Engineer: This site mixes exposed strand backbone with aromatic, aliphatic and polar side chains, so a binder must satisfy hydrogen bonds while covering greasy patches. The target is an Enterococcus AraC-type arabinose-binding/dimerisation domain-containing protein, and the minibinder has 63 residues.

Target sequence: MPSYCQIISSALPLSLESIGNDWIQKTIERPNGYPLYHWVQTTSGEGEILIEGQTITLSEGQGILIPPHMPHSYKSIDSWHTCFATFNGTIQERIPKILGTDQWVLGENTTKFSYTQWIEETLEKYESHQINSLTTSKDVYSFLQQLSFGNVRTPMKIA

Starting binder: MLLKVENKTFEHKGKIFYVRLELFQNGDFYYVKVYHDPDFSEEEFHELVKVVQKKYIKEILSN

Predicted complex (target, then binder):
């Protein structure tokens, strides 16, 4: 399954830098975090995220949005496959206001909204050459809006 | 519009990966489609993204 990246960041409010599906997810150490917001979601198998002294398990359909520069590591537990997206844009410092938090955000597919389907539909726009900066800026905003609907004020109170 | 196709090797942590890069343009939007081996992971992809962006930004801006 091919993945895509944007070459030049748009001067639009939000931008999709990269997107991919069907990845064999390996252990990654990021003691200085990643420079952009990034979403990682389990498509099959299972993985763990170590972040701010906590271990968060991601089973199929579960994902995490991690803010820029927040230290974390990934650990594959059982044949871990993922999809992902990375975001930037001119209003990236305003993303916490959209989400209602400046911390990581957990999300999972529901019958009303599927983050996996959002990724698949966006990849289809790339494949059919219908992708552009305006549509991408809108679609990223919609993604973040969906996460804000499911967000609780204290992400540590998942159970 | 397809602008360029490159078949390259990419080395990360002593392992060699074969990738195909297809550079597209749609108006002011430039993007790369990346084909890779199945064992190419998110880590390798994000390192490749840095290389691809630096390389193609130079080519795009020189036109």
């Amino acid at each position: 399954m091919p993945s895509y990246c944007q070459i030049i960041s748009s001067a639009l409010p939000l931008s999709l830098e990269s997107i991919g599906n069907d990845w064999i997810q390996k252990t990654i150490e990021r003691p200085n975090g990643y420079p952009l917001y990034h979403w990682v979601q389990t498509t099959s198998g299972e993985g763990e995220i170590l972040i701010e002294g906590q271990t968060i398990t991601l089973s199929e359909g579960q994902g995490i949005l991690i803010p820029p520069h927040m230290p974390h590591s990934y650990k594959s537990i059982d044949s871990w496959h993922t999809c992902f997206a990375t975001f930037n844009g001119t209003i990236q410092e305003r993303i916490p206001k959209i989400l209602g938090t400046d911390q990581w955000v957990l999300g999972e597919n529901t019958t009303k909204f599927s983050y996996t389907q959002w990724i698949e539909e966006t990849l289809e726009k790339y494949e059919s050459h219908q992708i552009n900066s305006l549509t991408t800026s809108k679609d990223v905003y919609s993604f973040l809006q969906q996460l804000s609907f499911g967000n609780v004020r204290t992400p540590m109170k998942i159970a | 519009m397809l602008l360029k196709v490159e078949n390259k090797t990419f080395e990360h942590k002593g392992k060699i990966f074969y990738v195909r890069l297809e550079l597209f343009q749609n108006g002011d939007f430039y993007y790369v489609k990346v084909y890779h081996d199945p064992d190419f992971s998110e880590e390798e992809f994000h390192e490749l993204v840095k290389v691809v962006q630096k390389k193609y930004i130079k080519e795009i801006l020189s036109n």

Analyst: All structures and binding outcomes here are computational estimates, and none has been measured. The binder's third strand pairs with the target's N-terminal strand, while its helix lies against the neighbouring sheet.

Engineer: Evaluate H36K+P38E: better, worse or equivalent? Binder His36, on the third strand, rests on target Trp23, and loop residue Pro38 grazes target Ile24.

Analyst: Equivalent, as predicted, so the start remains the running best. Lys36 keeps Trp23 and hydrogen-bonds to the target's Met1 backbone, while Glu38 finds no steady partner. Small losses at binder Phe29 may offset the new bond.

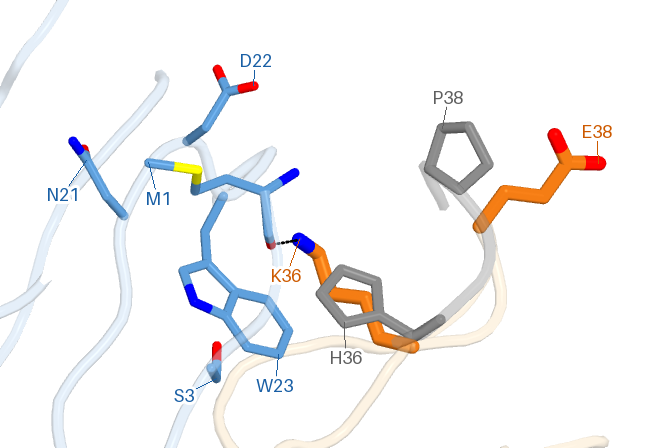
H36K+P38E near target Met1, Ser3 and Trp23, with old side chains gray, new ones orange and target residues blue. Dashes in these pictures mark polar contacts in a single prediction; the text goes by what most predictions agree on, which may be fewer bonds.

Engineer: Does F24N+Y35I impair binding? Binder Phe24, on the second strand, lies against target His129, and Tyr35, on the third, against target Pro2.

Analyst: Yes, predicted binding falls sharply. Asn24 only brushes target Ile131, Ile35 hardly reaches Pro2, and binder Tyr31 loses its hydrogen bond to His129. Removing the rings probably leaves these patches poorly covered.

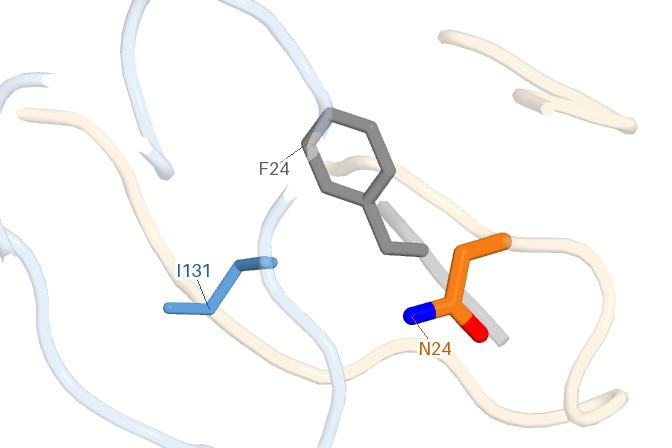
F24N beside target Ile131, with the old binder laid onto the new pose.

Engineer: True or false: F29Y+I60Y would boost affinity. Binder Phe29, on the pairing strand, contacts target Gln6, Tyr126 and Ile131 through Ser133. Helix residue Ile60 touches target Ile8.

Analyst: False; predicted affinity stays level, and neither swap is kept. Tyr29 hydrogen-bonds to Tyr126, while Tyr60 loses steady contact and binder Leu61 takes over at Ile8. The changes may cancel.

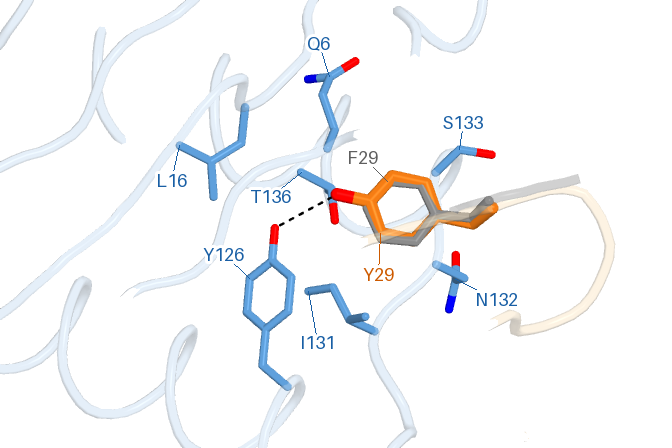
F29Y among target Gln6, Tyr126, Ile131 and Ser133.

Engineer: How does F40L+Q53N compare? The binder's loop residue Phe40 covers target Trp23. Its helix residue Gln53 hydrogen-bonds to the target's Gln6 backbone and touches Ile7.

Analyst: It is a worse binder in the prediction. Leu40 scarcely meets Trp23, and Asn53 keeps Ile7 but loses the bond, probably because its amide sits one carbon short.

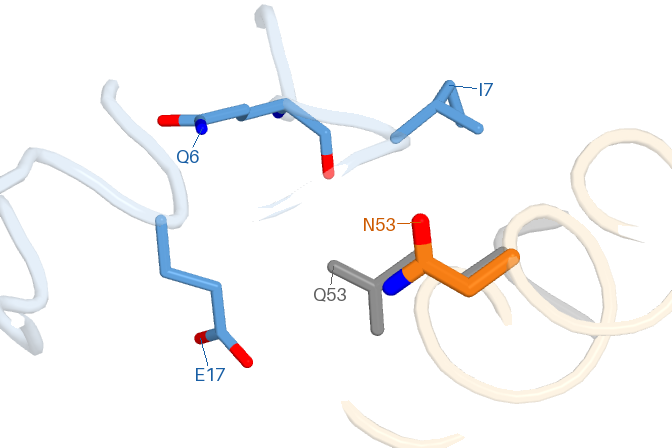
Q53N near target Gln6, Ile7 and Glu17.

Engineer: Does K33E+P38K weaken binding? Binder Lys33, on the pairing strand, lies over target Pro2 and Tyr4 and forms a salt bridge with Glu127. Binder Pro38 skims target Ile24.

Analyst: No, predicted binding improves, and this candidate becomes the running best. Glu33 keeps the packing and exchanges the salt bridge for a hydrogen bond to Tyr4. Lys38 still only skims Ile24, so the contacts don't clearly explain the gain.

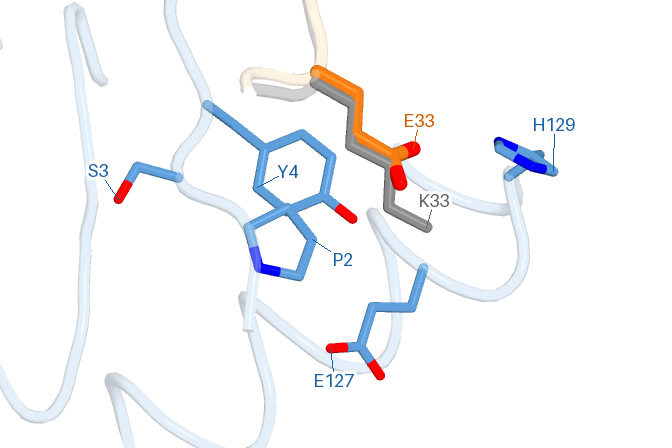
K33E with target Pro2, Tyr4 and Glu127.

Engineer: True or false: F24W+V32A+V34I would raise affinity. Binder Phe24 meets target His129. Binder Val32 and Val34 pair backbones with target Cys5 and Ser3, and Val32 also touches Ile7.

Analyst: True, computed affinity rises, and all three swaps carry forward. Trp24, Ala32 and Ile34 retain those contacts, while binder Asp28 and His36 gain hydrogen bonds to target Ser133 and Ser3. The strand may seat better, but no swap can take sole credit.

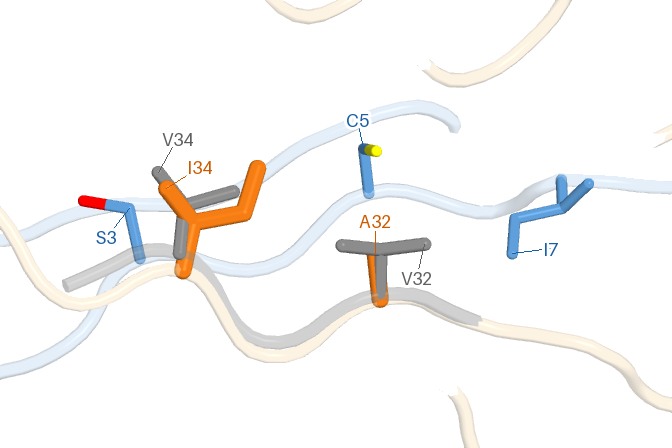
V32A+V34I alongside target Ser3, Cys5 and Ile7.

Engineer: Evaluate Y30L+Y31F+K38D. On the binder's pairing strand, Tyr30 bonds to the target's Ile7 backbone and covers Ile7 and Ile8. Binder Tyr31 nestles against target Tyr4, Tyr126 and Ile131 and hydrogen-bonds to His129. Binder Lys38 grazes target Ile24.

Analyst: The prediction is a worse binder. Leu30 and Asp38 preserve the old contacts, and Phe31 packs like tyrosine but cannot make the bond to His129. The missing hydroxyl is a plausible cause, though it isn't isolated.

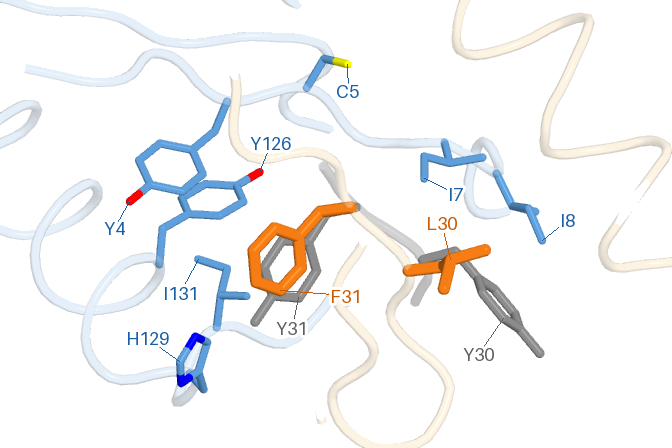
Y30L+Y31F with target Tyr4, Ile7, Ile8, Tyr126, His129 and Ile131.

Engineer: Is binding impaired by D39G+I57L? The backbone of binder loop residue Asp39 hydrogen-bonds to target Lys26, and helix residue Ile57 touches target Ile8.

Analyst: No, modelled binding improves, giving a new running best. Gly39 keeps the bond, which needs no side chain, Leu57 stays on Ile8, and binder Tyr56 regains target Ile7. Glycine may ease the turn and leucine suits helices, but the contacts settle little.

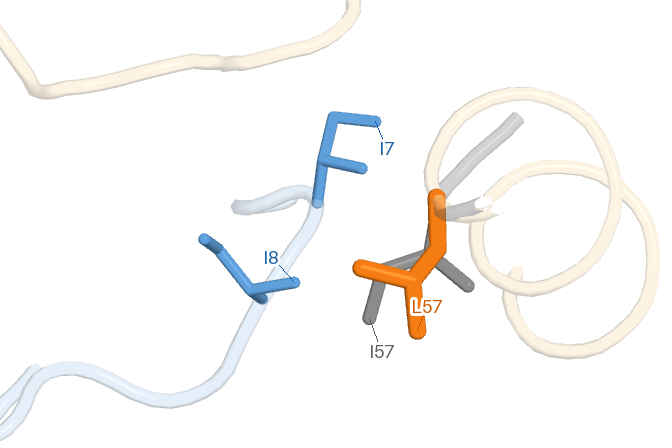
I57L beside target Ile7 and Ile8.

Engineer: True or false: E33D+Y35F+L57F would increase affinity. Binder Glu33 lies on target Pro2 and Tyr4, binder Tyr35 on Pro2, and binder Leu57 on target Ile8.

Analyst: False; predicted affinity drops steeply. Asp33 loses Pro2, Phe35 keeps it, and Phe57 moves onto target Cys5, Gln6 and Ile7. Binder Tyr31 also leaves Tyr4, so the shorter acid or the bulky helix ring may disturb the strand's fit.

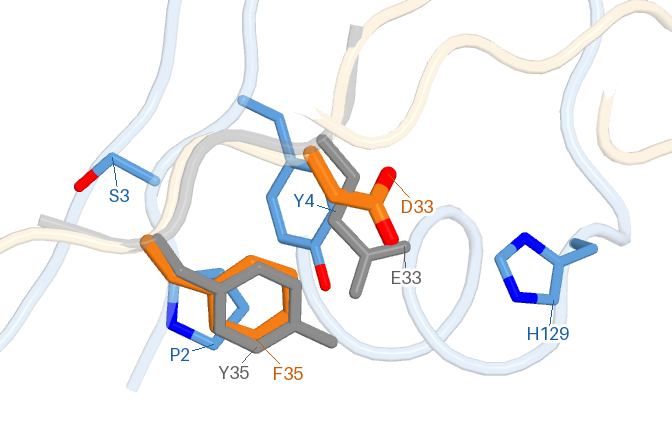
E33D+Y35F near target Pro2, Ser3 and Tyr4.

Engineer: Is F40M+E43Y better, worse or equivalent? Binder Phe40 sits on target Trp23, and Glu43, early in the binder's helix, forms a salt bridge with target Arg30.

Analyst: Better, by prediction, and it becomes the running best. Met40 stays on Trp23, and Tyr43 lies against target Ile28 and Arg30. Binder Glu42 and His46 gain hydrogen bonds to target His38 and Ser18. Flexible methionine and a broad ring may together help the helix settle.

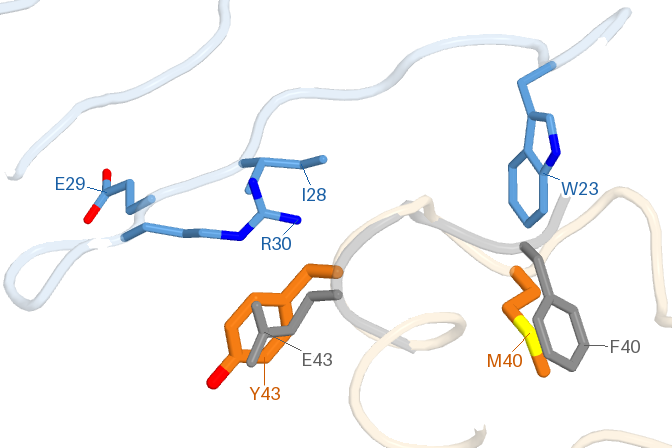
F40M+E43Y with target Trp23, Ile28 and Arg30.

Engineer: Does W24Y+Y31M hurt binding? Binder Trp24 leans on target His129, while binder Tyr31 hydrogen-bonds to it and contacts target Tyr4, Tyr126 and Ile131.

Analyst: Yes, predicted binding is far weaker, and the pose shifts. Tyr24 touches His129 and Ile131, but Met31 now pairs with target Cys5 and touches Ile7. That suggests the strand slips when the ring at 31 is gone.

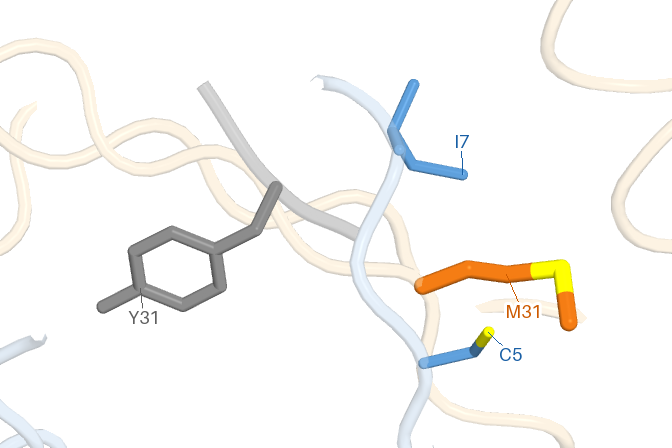
Y31M with target Cys5 and Ile7, the old binder laid onto the new pose.

Engineer: True or false: F45L+Q53V would strengthen affinity. In the binder's helix, Phe45 contacts target Ser3, Trp23 and Phe84, and Gln53 hydrogen-bonds to target Glu17 and the Gln6 backbone.

Analyst: False; expected affinity falls a long way. Leu45 keeps the same neighbours, perhaps filling the space less well, and Val53 makes only glancing contact, with no hydrogen bonds. As with asparagine, position 53 seems to miss glutamine's long polar reach.

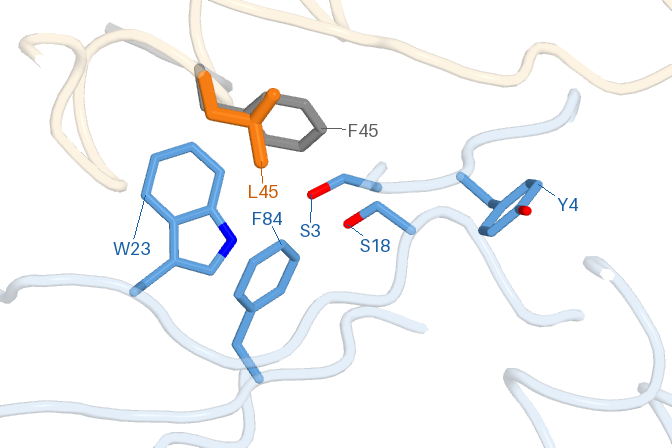
F45L among target Ser3, Trp23 and Phe84.

Engineer: Evaluate E33K+K55R. Binder Glu33 lies on target Pro2 and hydrogen-bonds to Tyr4. Binder Lys55, in the helix, has no steady partner.

Analyst: They come out equivalent in the prediction, so the running best stands. Lys33 trades the Tyr4 bond for the salt bridge to target Glu127, and Arg55 stays unengaged. Either charge seems workable at 33, which cautions against crediting glutamate alone for the earlier gain.

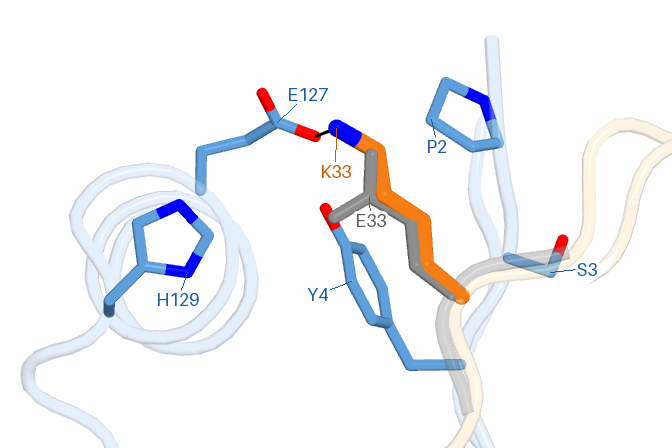
E33K with target Pro2, Tyr4 and Glu127.

Engineer: Does M40V+Y56F impair binding? Binder Met40 touches target Trp23, and Tyr56, in the binder's helix, touches target Ile7.

Analyst: Yes, computed binding weakens. Both replacements keep their partners, but binder Glu42 loses its links to target Arg30 and His38. A short, branched valine might reposition the start of the helix, though the lost hydroxyl could also matter.

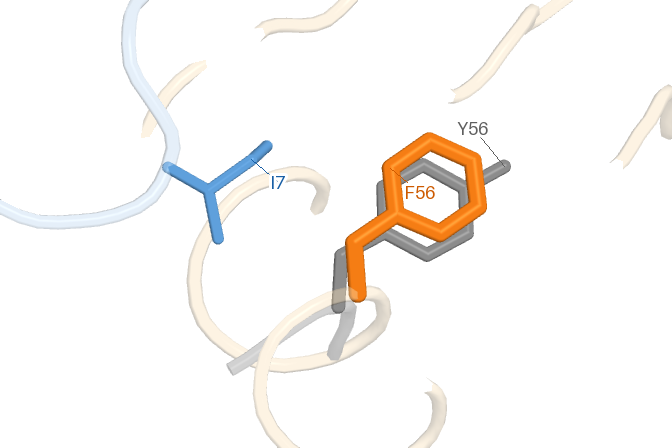
Y56F beside target Ile7.

Engineer: True or false: A32V+E33K would boost affinity. Binder Ala32 pairs with target Cys5, and binder Glu33 contacts target Pro2 and Tyr4, hydrogen-bonding to the latter.

Analyst: False; predicted affinity goes down. Val32 keeps the pairing and touches target Ile7, binder Leu23 loses Ile7, and Lys33 again reaches target Glu127. Since lysine was tolerated alongside K55R, valine is the likelier culprit, perhaps through crowding.

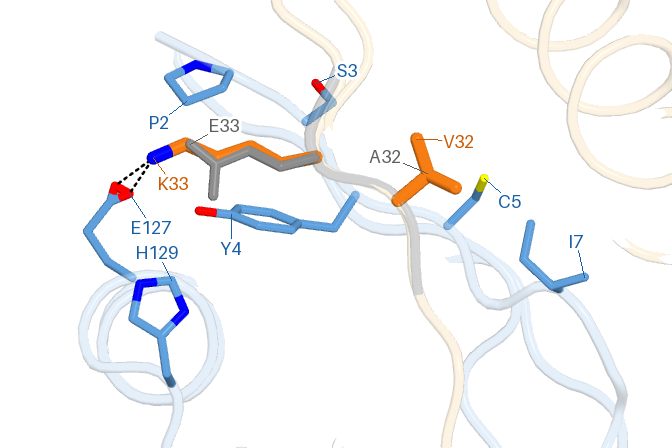
A32V+E33K with target Tyr4, Cys5, Ile7 and Glu127.

Engineer: How does Y31I+I34D fare? Binder Tyr31 contacts target Tyr4, Tyr126, His129 and Ile131, and binder Ile34 pairs with the target's Ser3 backbone.

Analyst: It is predicted to be a far worse binder, with no reliable placement from which to read contacts. Isoleucine lacks tyrosine's ring and hydroxyl, and aspartate is a poor strand former, so either could undermine the pairing.

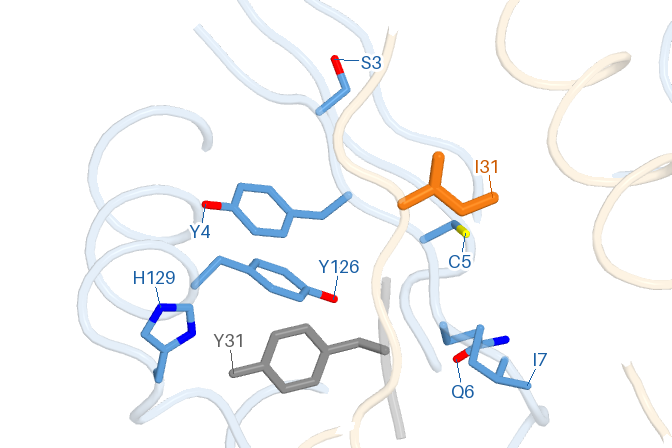
Y31I near target Tyr4, Tyr126 and His129, the variant laid onto the earlier design's pose.

Engineer: Does Y35W+H36W weaken binding? At the end of the pairing strand, binder Tyr35 rests on target Pro2, and binder His36 on target Trp23.

Analyst: No; predicted binding is left intact, without improving. Trp35 covers target Met1 and Pro2. Trp36 touches Pro2 and Trp23 and hydrogen-bonds to Ser3 and the Met1 backbone. Binder Gln53 loses target Glu17, and contacts at a possibly mobile terminus may be worth little.

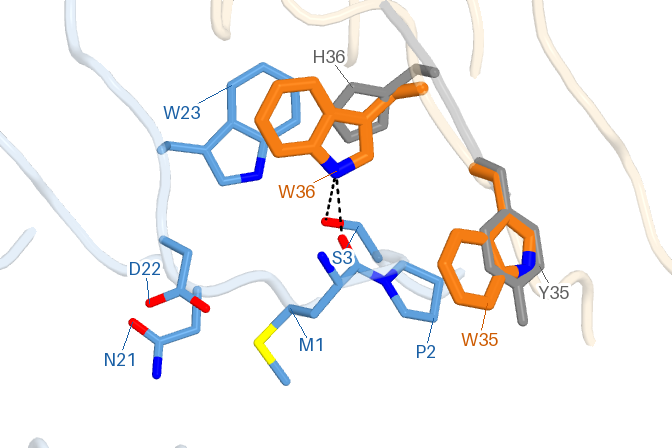
Y35W+H36W with target Met1, Pro2, Ser3 and Trp23.

Engineer: Which design is best overall?

Analyst: The one carrying F24W+V32A+K33E+V34I+P38K+D39G+F40M+E43Y+I57L. It is predicted to bind far better than the start, with a confidently modelled interface.

Final binder: MLLKVENKTFEHKGKIFYVRLELWQNGDFYYAEIYHDKGMSEYEFHELVKVVQKKYLKEILSN

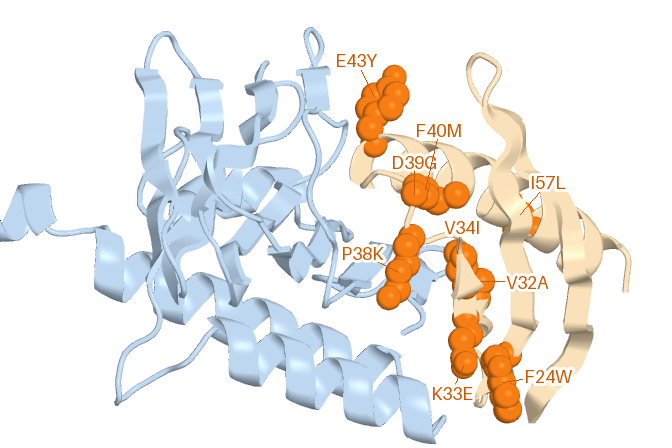
The final complex, target pale blue and binder pale orange, with side chains that differ from the start as orange spheres.

Engineer: What does this target want from a binder?

Analyst: The predictions favor a strand whose positions 30, 32 and 34 pair with target Ile7, Cys5 and Ser3, with small alanine at 32 and a hydrophobic strand former at 34. Binder Tyr31 appears central, offering a ring to target Tyr4, Tyr126 and Ile131 and a hydroxyl to His129. Aromatics at binder positions 24 and 29 flank it, and a long side chain of either charge suits 33.

Along the binder's loop and helix, they favor Met40 and Phe45 against target Trp23, Tyr43 over target Ile28 and Arg30, and Leu57 on target Ile8. Polar Glu42, His46 and especially Gln53 supply the helix's hydrogen bonds.

Because swaps come in groups, most single preferences remain inferences. The predictions argue against replacing binder Tyr31 or Gln53, shrinking the side chains at 24, 33 or 45, or placing aspartate at 34 or a ring at 57. Extra contacts at the target's N-terminal tip bring no predicted gain.